Shaping a Minibinder Against a JAB Domain-Containing Protein

The starting design was a 75-residue minibinder that laid two helices and an N-terminal loop against a JAB domain-containing protein from Bacteroidota. All structures and binding effects described here were computed, and none were measured.

Target sequence: MMVVKRDKYIIHVSDEILSILDKYKQKNYQNESGGIILGSVYEDNNIYLSKLSEPNASDKSSRYSFERDKKTAQMIVNSEFYKSDGKVIYLGEWHTHPESNPSPSFTDIKMIKKQYKNNKINEDFLILLVQGIEKLYIGIYNDNQLIDK

Starting binder sequence: QEPGYRNINERNKRIFEEQLAGDLEERAELLAELAEVGPDSERGRELREELAMLDEMYAIAFLAYQKTLENMANE

Structure prediction before any mutation:
Amino acid sequence: MMVVKRDKYIIHVSDEILSILDKYKQKNYQNESGGIILGSVYEDNNIYLSKLSEPNASDKSSRYSFERDKKTAQMIVNSEFYKSDGKVIYLGEWHTHPESNPSPSFTDIKMIKKQYKNNKINEDFLILLVQGIEKLYIGIYNDNQLIDK
Amino acid sequence: QEPGYRNINERNKRIFEEQLAGDLEERAELLAELAEVGPDSERGRELREELAMLDEMYAIAFLAYQKTLENMANE
Repeated sequence: MMVVKRDKYIIHVSDEILSILDKYKQKNYQNESGGIILGSVYEDNNIYLSKLSEPNASDKSSRYSFERDKKTAQMIVNSEFYKSDGKVIYLGEWHTHPESNPSPSFTDIKMIKKQYKNNKINEDFLILLVQGIEKLYIGIYNDNQLIDK
Repeated sequence: QEPGYRNINERNKRIFEEQLAGDLEERAELLAELAEVGPDSERGRELREELAMLDEMYAIAFLAYQKTLENMANE
């Protein structure tokens, strides 16, 4: 279990999520991997990240980009919502970078801003995870800001 | 729901209603195109695959919607 604080939020990253991120660590010559983040929000701004979707055949990727299939992702979100009796919801996006200590690119910021606009009805934030070789970037997008400290 | 769990049933209801309505709109557009190009054309076969996926999406969204209504009724 990894726990980090970002602004007023306390983000809990499960060992299952950490294991999946480790599985997909990107070597320099490989395409990016990625998907969506699912989890639950509790009182006092405690966010529990519980599941990642994994790359599937409908996704598009290159060495410098990852685009998850919209319809497939929507079905996963709705299915997990149903199976959890409404406890598990869409919370953000994850992908990989080949460097040791990653930072989001301009493209990554545009992507999370777009998803924020499309999904603002759920929560007032989205989480961005970027898995590097040695470090994991954890940011929260809220109010046109990506907060990573 | 458990103490400390955040309940947003009214927001979820609206979200799923919008998804269901959007799916029905897209379905009508695909069916209109299918009628125009014919079911045996190459584009017609693609449209039938798209419709099958859309119907699956609708079914899952409908289940999530009904779960939301059930949760609201149990509050």

The binder's loop ran along a target strand, with G4 and R6 making backbone hydrogen bonds to target E43 and V41, and Y5 resting on target Y42 and K87. Its first helix reached target I121, N122 and F81, while its second followed the target helix from K71 to Y82. Each trial mutated the reference, the best design up to that point, which was initially the starting design.

Trial 1, I15M/M57I/L63Y, made predicted binding much weaker. Binder M15 lost target I121, although I57 and Y63 kept their predecessors' partners. Binder I60 also left target M75, so poorer hydrophobic packing may have contributed.

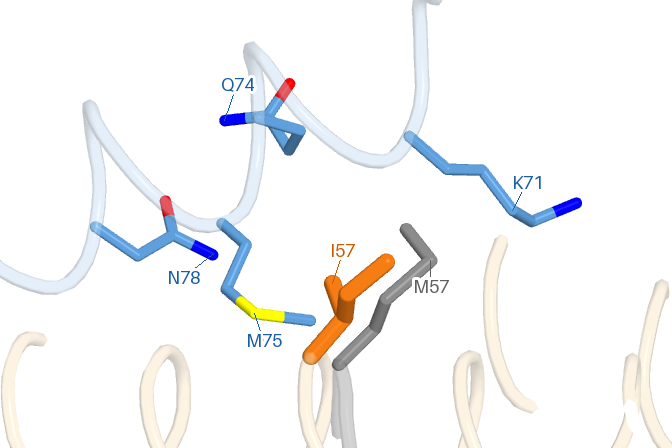
M57I near target K71, Q74, M75 and N78, with the old side chain gray, the new one orange and the target's residues blue. Only one of the repeated predictions is pictured each time, with dashes for its possible hydrogen bonds; some don't hold up in repeat predictions, and the text doesn't count them.

Trial 2 introduced Y5S/R6H/N71Q, and predicted binding was far weaker. Binder Q71 preserved the hydrogen bond to the backbone of target D85, but S5 and H6 made no lasting contacts, and G4 let go of target E43. The loop had apparently lost its anchorage.

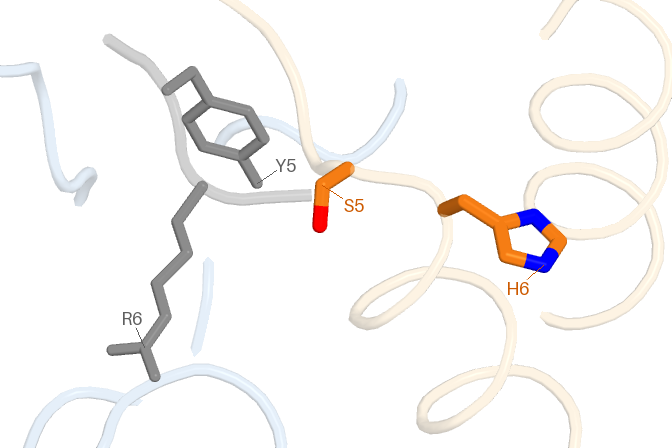
Y5S and R6H, with the old binder laid onto the new pose and no target residue close enough to draw.

With G4D/Y5A/A61L in trial 3, predicted binding was much weaker, and the binder could not be placed reliably. Alanine removed the ring that had rested on target Y42 and K87, while aspartate put a negative charge near target E43. Binder A61 had only grazed target N78.

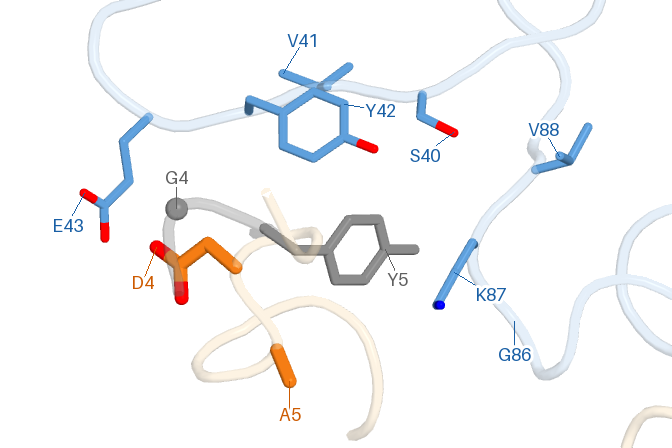
Y5A and G4D laid onto the earlier design's pose, near target Y42, E43 and K87.

Trial 4, R11K/M53I/M57Q, gave stronger predicted binding and became the reference. Binder K11 traded hydrogen bonds to the backbone of target I121 and N122 for packing on E123. On the second helix, I53 left the interface and Q57 kept only target M75. The gain may have come from the loop, where P3 now met target D44, and Y5 added packing on target S40 and a hydrogen bond to Y42.

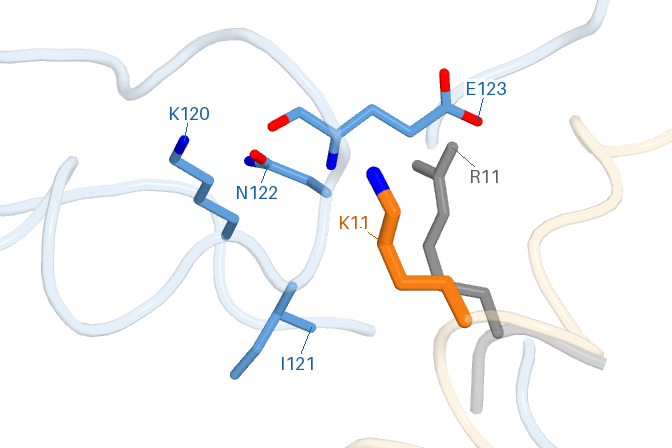
R11K beside target K120, I121, N122 and E123.

Predicted binding became far weaker in trial 5, with R6F/I15F/K67G, and no dependable pose emerged. Glycine removed the binder's salt bridge to target D85 and tends to destabilize helices. The new rings may also have fitted poorly where R6 had met target V41 and I15 had met K120 and I121.

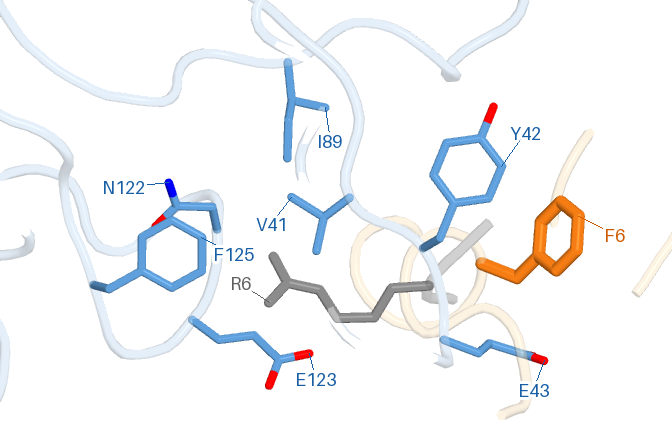
R6F laid onto the earlier design's pose, near target V41, Y42, E43 and E123.

Trial 6 tested N12W/Q19Y/A64Y, which left predicted binding much weaker and the pose uncertain. The original residues had fitted around target N78 and F81, with Q19 hydrogen-bonding to N78. Large aromatic side chains plausibly crowded this patch.

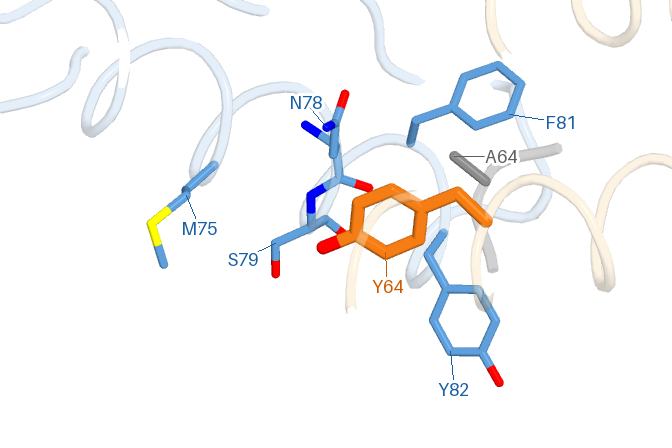
A64Y near target N78, F81 and Y82.

For R6E/E26D/K67F in trial 7, predicted binding was far weaker, with no trustworthy placement. Binder E6 brought negative charge near target E43 and E123, and F67 could not form a salt bridge with target D85. The shorter D26 may also have struggled to reach target K71.

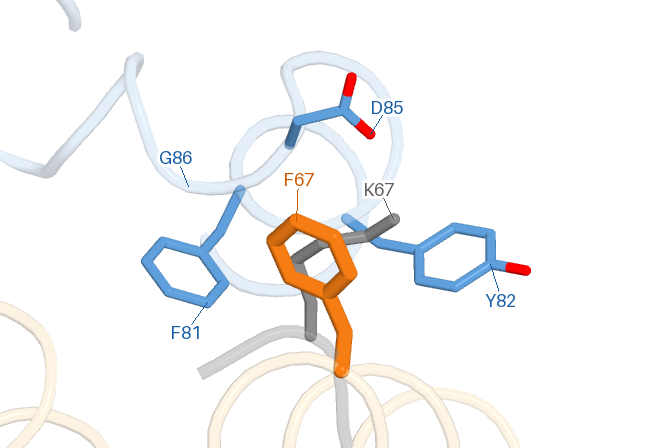
K67F near target F81, Y82 and D85.

In trial 8, I8T/K11R/Q57M made predicted binding stronger, and the variant became the reference. The restored binder R11 hydrogen-bonded to the backbone of target N122, and the restored M57 again packed on both K71 and M75. These recoveries may have outweighed the packing on target I89 and I121 that was lost with binder I8.

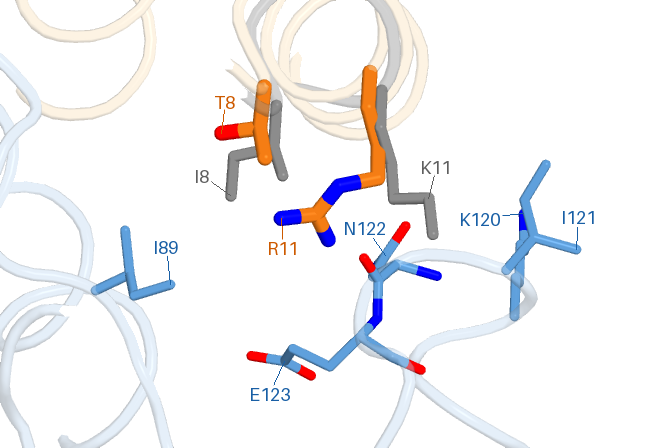
K11R and I8T near target I89, I121, N122 and E123.

Trial 9, Y5R/I60V/L63R, produced much weaker predicted binding. Binder R5 merely brushed target E123, and the loop lost its backbone bonds to target V41 and E43, again suggesting that tyrosine helped seat it. The smaller V60 missed target M75, while R63 still touched Y82.

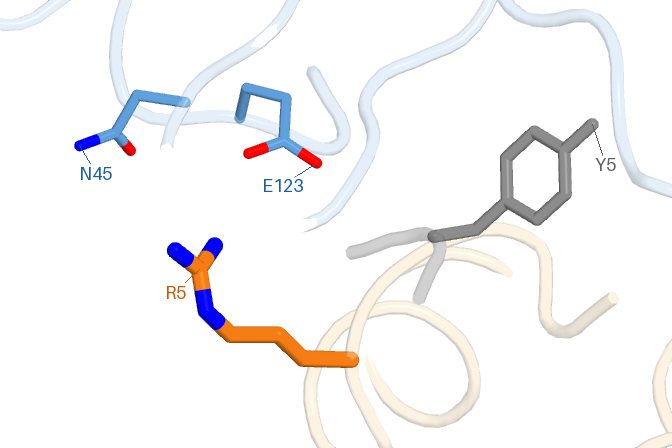
Y5R near target N45 and E123, with the old binder laid onto the new pose.

After I60L/L63K/N71Q in trial 10, predicted binding was far weaker. Binder L60 lost target N78, but K63 stayed on Y82, Q71 kept its bond to D85, and the loop even gained contacts. These changes do not readily explain so large a drop.

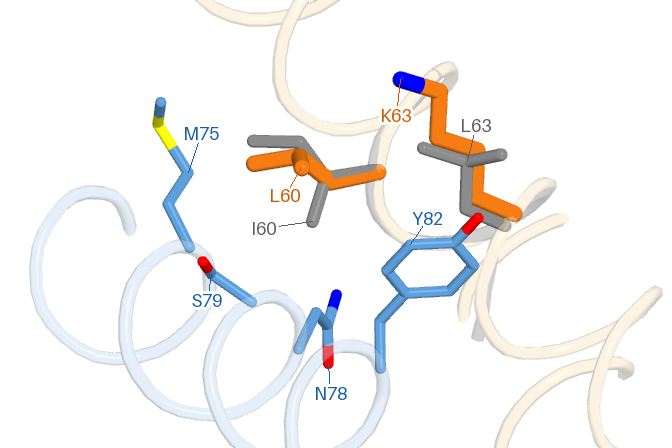
I60L and L63K near target M75, N78, S79 and Y82.

Trial 11 combined F16E/E26Q/N71Y, giving much weaker predicted binding and an unresolved pose. Glutamate replaced the binder ring that had packed on target F81, and neutral Q26 could not form a salt bridge with target K71. Tyrosine replaced the asparagine that had bonded to the backbone of target D85.

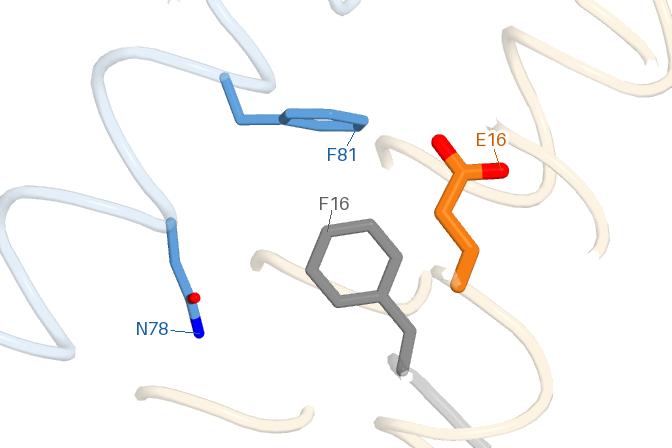
F16E near target N78 and F81.

Predicted binding was stronger with E18D/D23N/M57L in trial 12, and all three mutations entered the reference. Binder L57 added target Q74 to K71 and M75, suggesting a good fit against their nonpolar portions. Binder D18 kept a salt bridge to target K120, and position 23 remained without a steady partner. Elsewhere, R6 gained a hydrogen bond to target Y9, T8 met N122, and R11 shifted its hydrogen bond to the backbone of E123, so leucine cannot take sole credit.

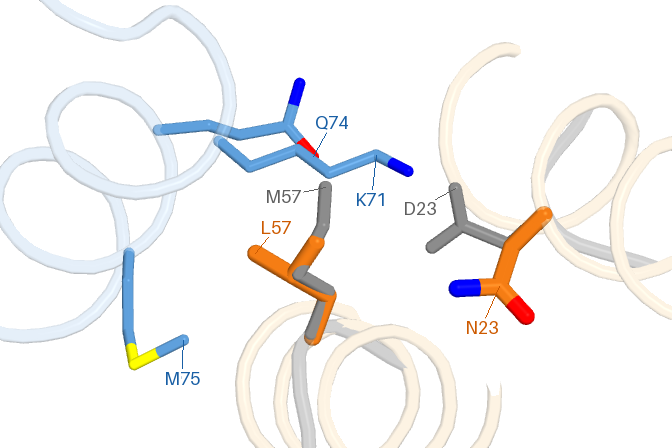
M57L and D23N, shown with target K71, Q74 and M75.

Trial 13, F16R/A61Y/K67R, made predicted binding far weaker and yielded no reliable complex. Arginine kept the charge at binder position 67 but removed the aromatic ring from position 16, which had met target N78 and F81. Bulky Y61 may have crowded the same area.

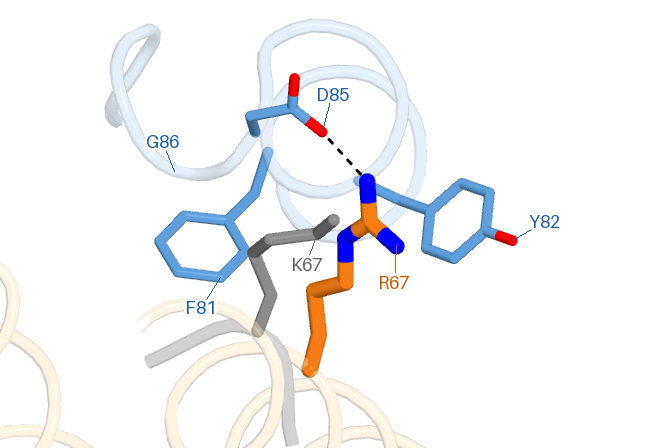
K67R near target F81, Y82 and D85.

With R6L/I60Y/L63W in trial 14, predicted binding was much weaker and the binder's position doubtful. Binder L6 could supply neither the hydrogen bond to target Y9 nor the salt bridge to E123. The larger Y60 and W63 may have competed for room around target Y82.

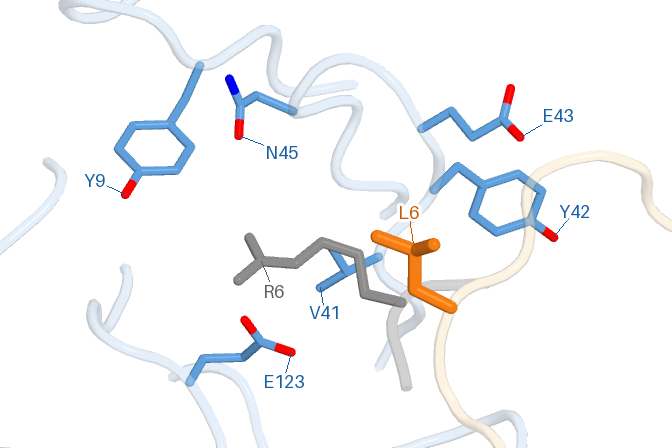
R6L near target Y9, V41, Y42, E43 and E123.

Trial 15 introduced T8A/L54A/L57I, and predicted binding was far weaker. Binder A8 lost target N122, A54 lost a marginal touch on K71, and I57 lost Q74. Isoleucine branches closer to the backbone than leucine and may have fitted less well. Binder Y5 also lost its hydrogen bond to target Y42.

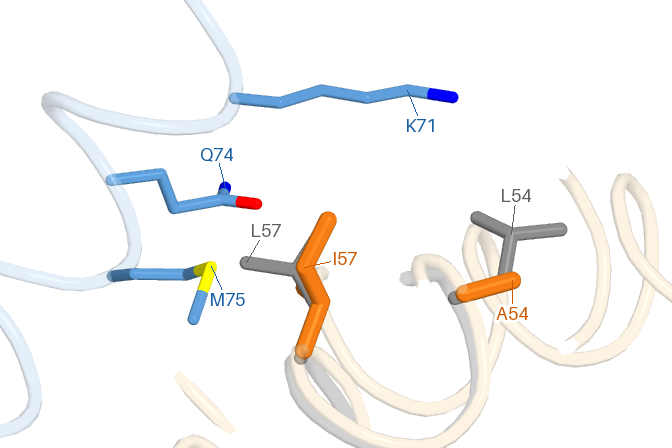
L57I and L54A near target K71, Q74 and M75.

For P3W/Y5V/L57T in trial 16, predicted binding was weaker. Binder W3 stayed on target D44, and V5 still packed on Y42 and K87, though without tyrosine's hydrogen bond or its contact with S40. The shorter T57 reached only target M75. Keeping the loop in place may have limited the loss.

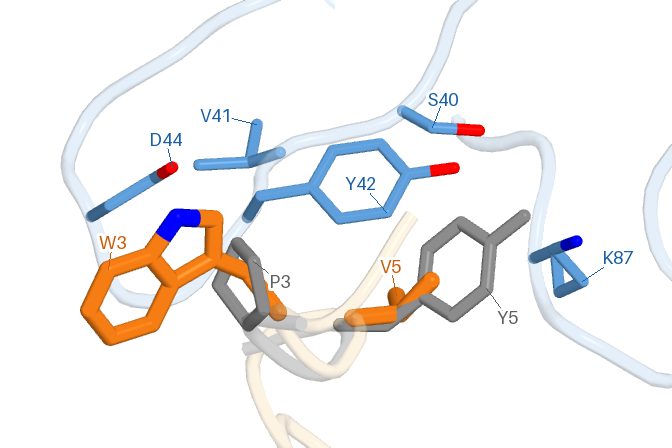
Y5V and P3W near target S40, Y42, D44 and K87.

Trial 17, F16S/E26K/L57K, gave much weaker predicted binding and no credible pose. Serine removed the binder ring beside target F81. Both lysines put positive charge where the reference had contacted target K71, probably replacing attraction with repulsion.

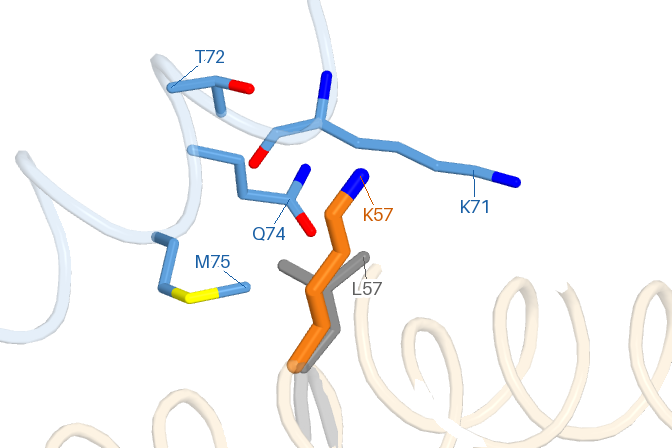
L57K laid onto the earlier design's pose, near target K71, Q74 and M75.

In trial 18, T8S/N12R/Q19M left predicted binding far weaker and the placement unclear. Binder T8 had packed on target N122, while N12 and Q19 had hydrogen-bonded to N122 and N78. Arginine may have been too long for its site, and methionine lacked glutamine's hydrogen-bonding amide.

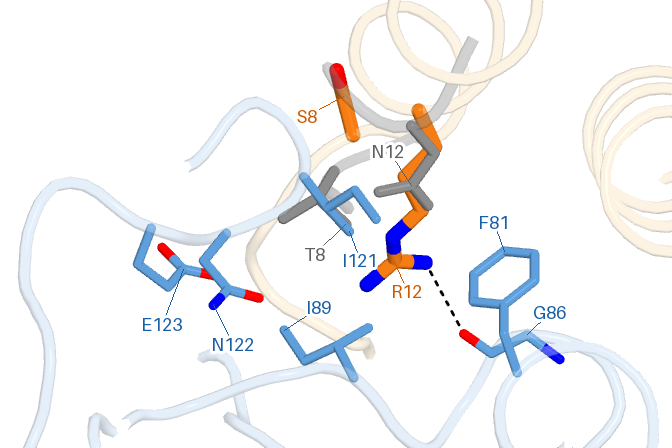
N12R and T8S near target F81, I121 and N122.

The best design overall came from trial 12 and differed from the start by I8T/E18D/D23N/M53I/M57L. Its predicted binding was far stronger than the starting design's, and its interface was modelled with confidence.

Final binder sequence: QEPGYRNTNERNKRIFEDQLAGNLEERAELLAELAEVGPDSERGRELREELAILDELYAIAFLAYQKTLENMANE

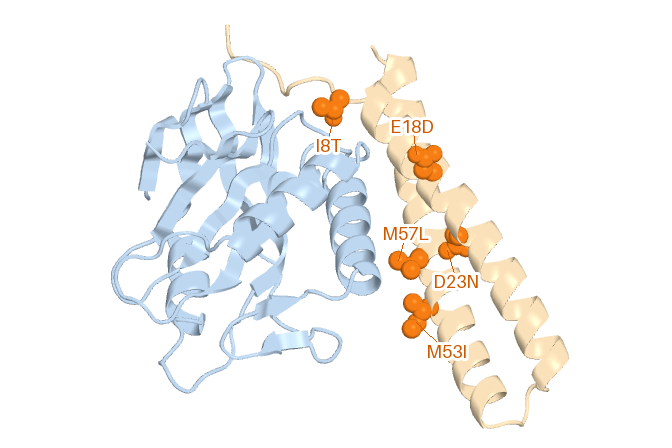
The final complex, with the target pale blue, the binder pale orange and side chains that differ from the start as orange spheres.

No mutation was tested alone, so preferences at single positions remain inferences. The predictions favored a binder loop held along target V41 to E43, with an aromatic Y5 on Y42 and K87 and a long, positive R6 reaching Y9 and E123. Around target F81, they favored the binder's aromatic F16 beside compact N12 and A64. Along the rest of that target helix, they favored aliphatic L57, I60 and L63, with Q19 hydrogen-bonding to target N78.

At the edges, the favored binder placed R11 and I15 against the target loop around N122, acidic D18 and E26 opposite target K120 and K71, and basic K67 opposite target D85. The predictions argued against replacing binder Y5 or R6, adding bulk around target N78 to Y82, putting a beta-branched side chain at binder position 57, and bringing positive charge up to target K71.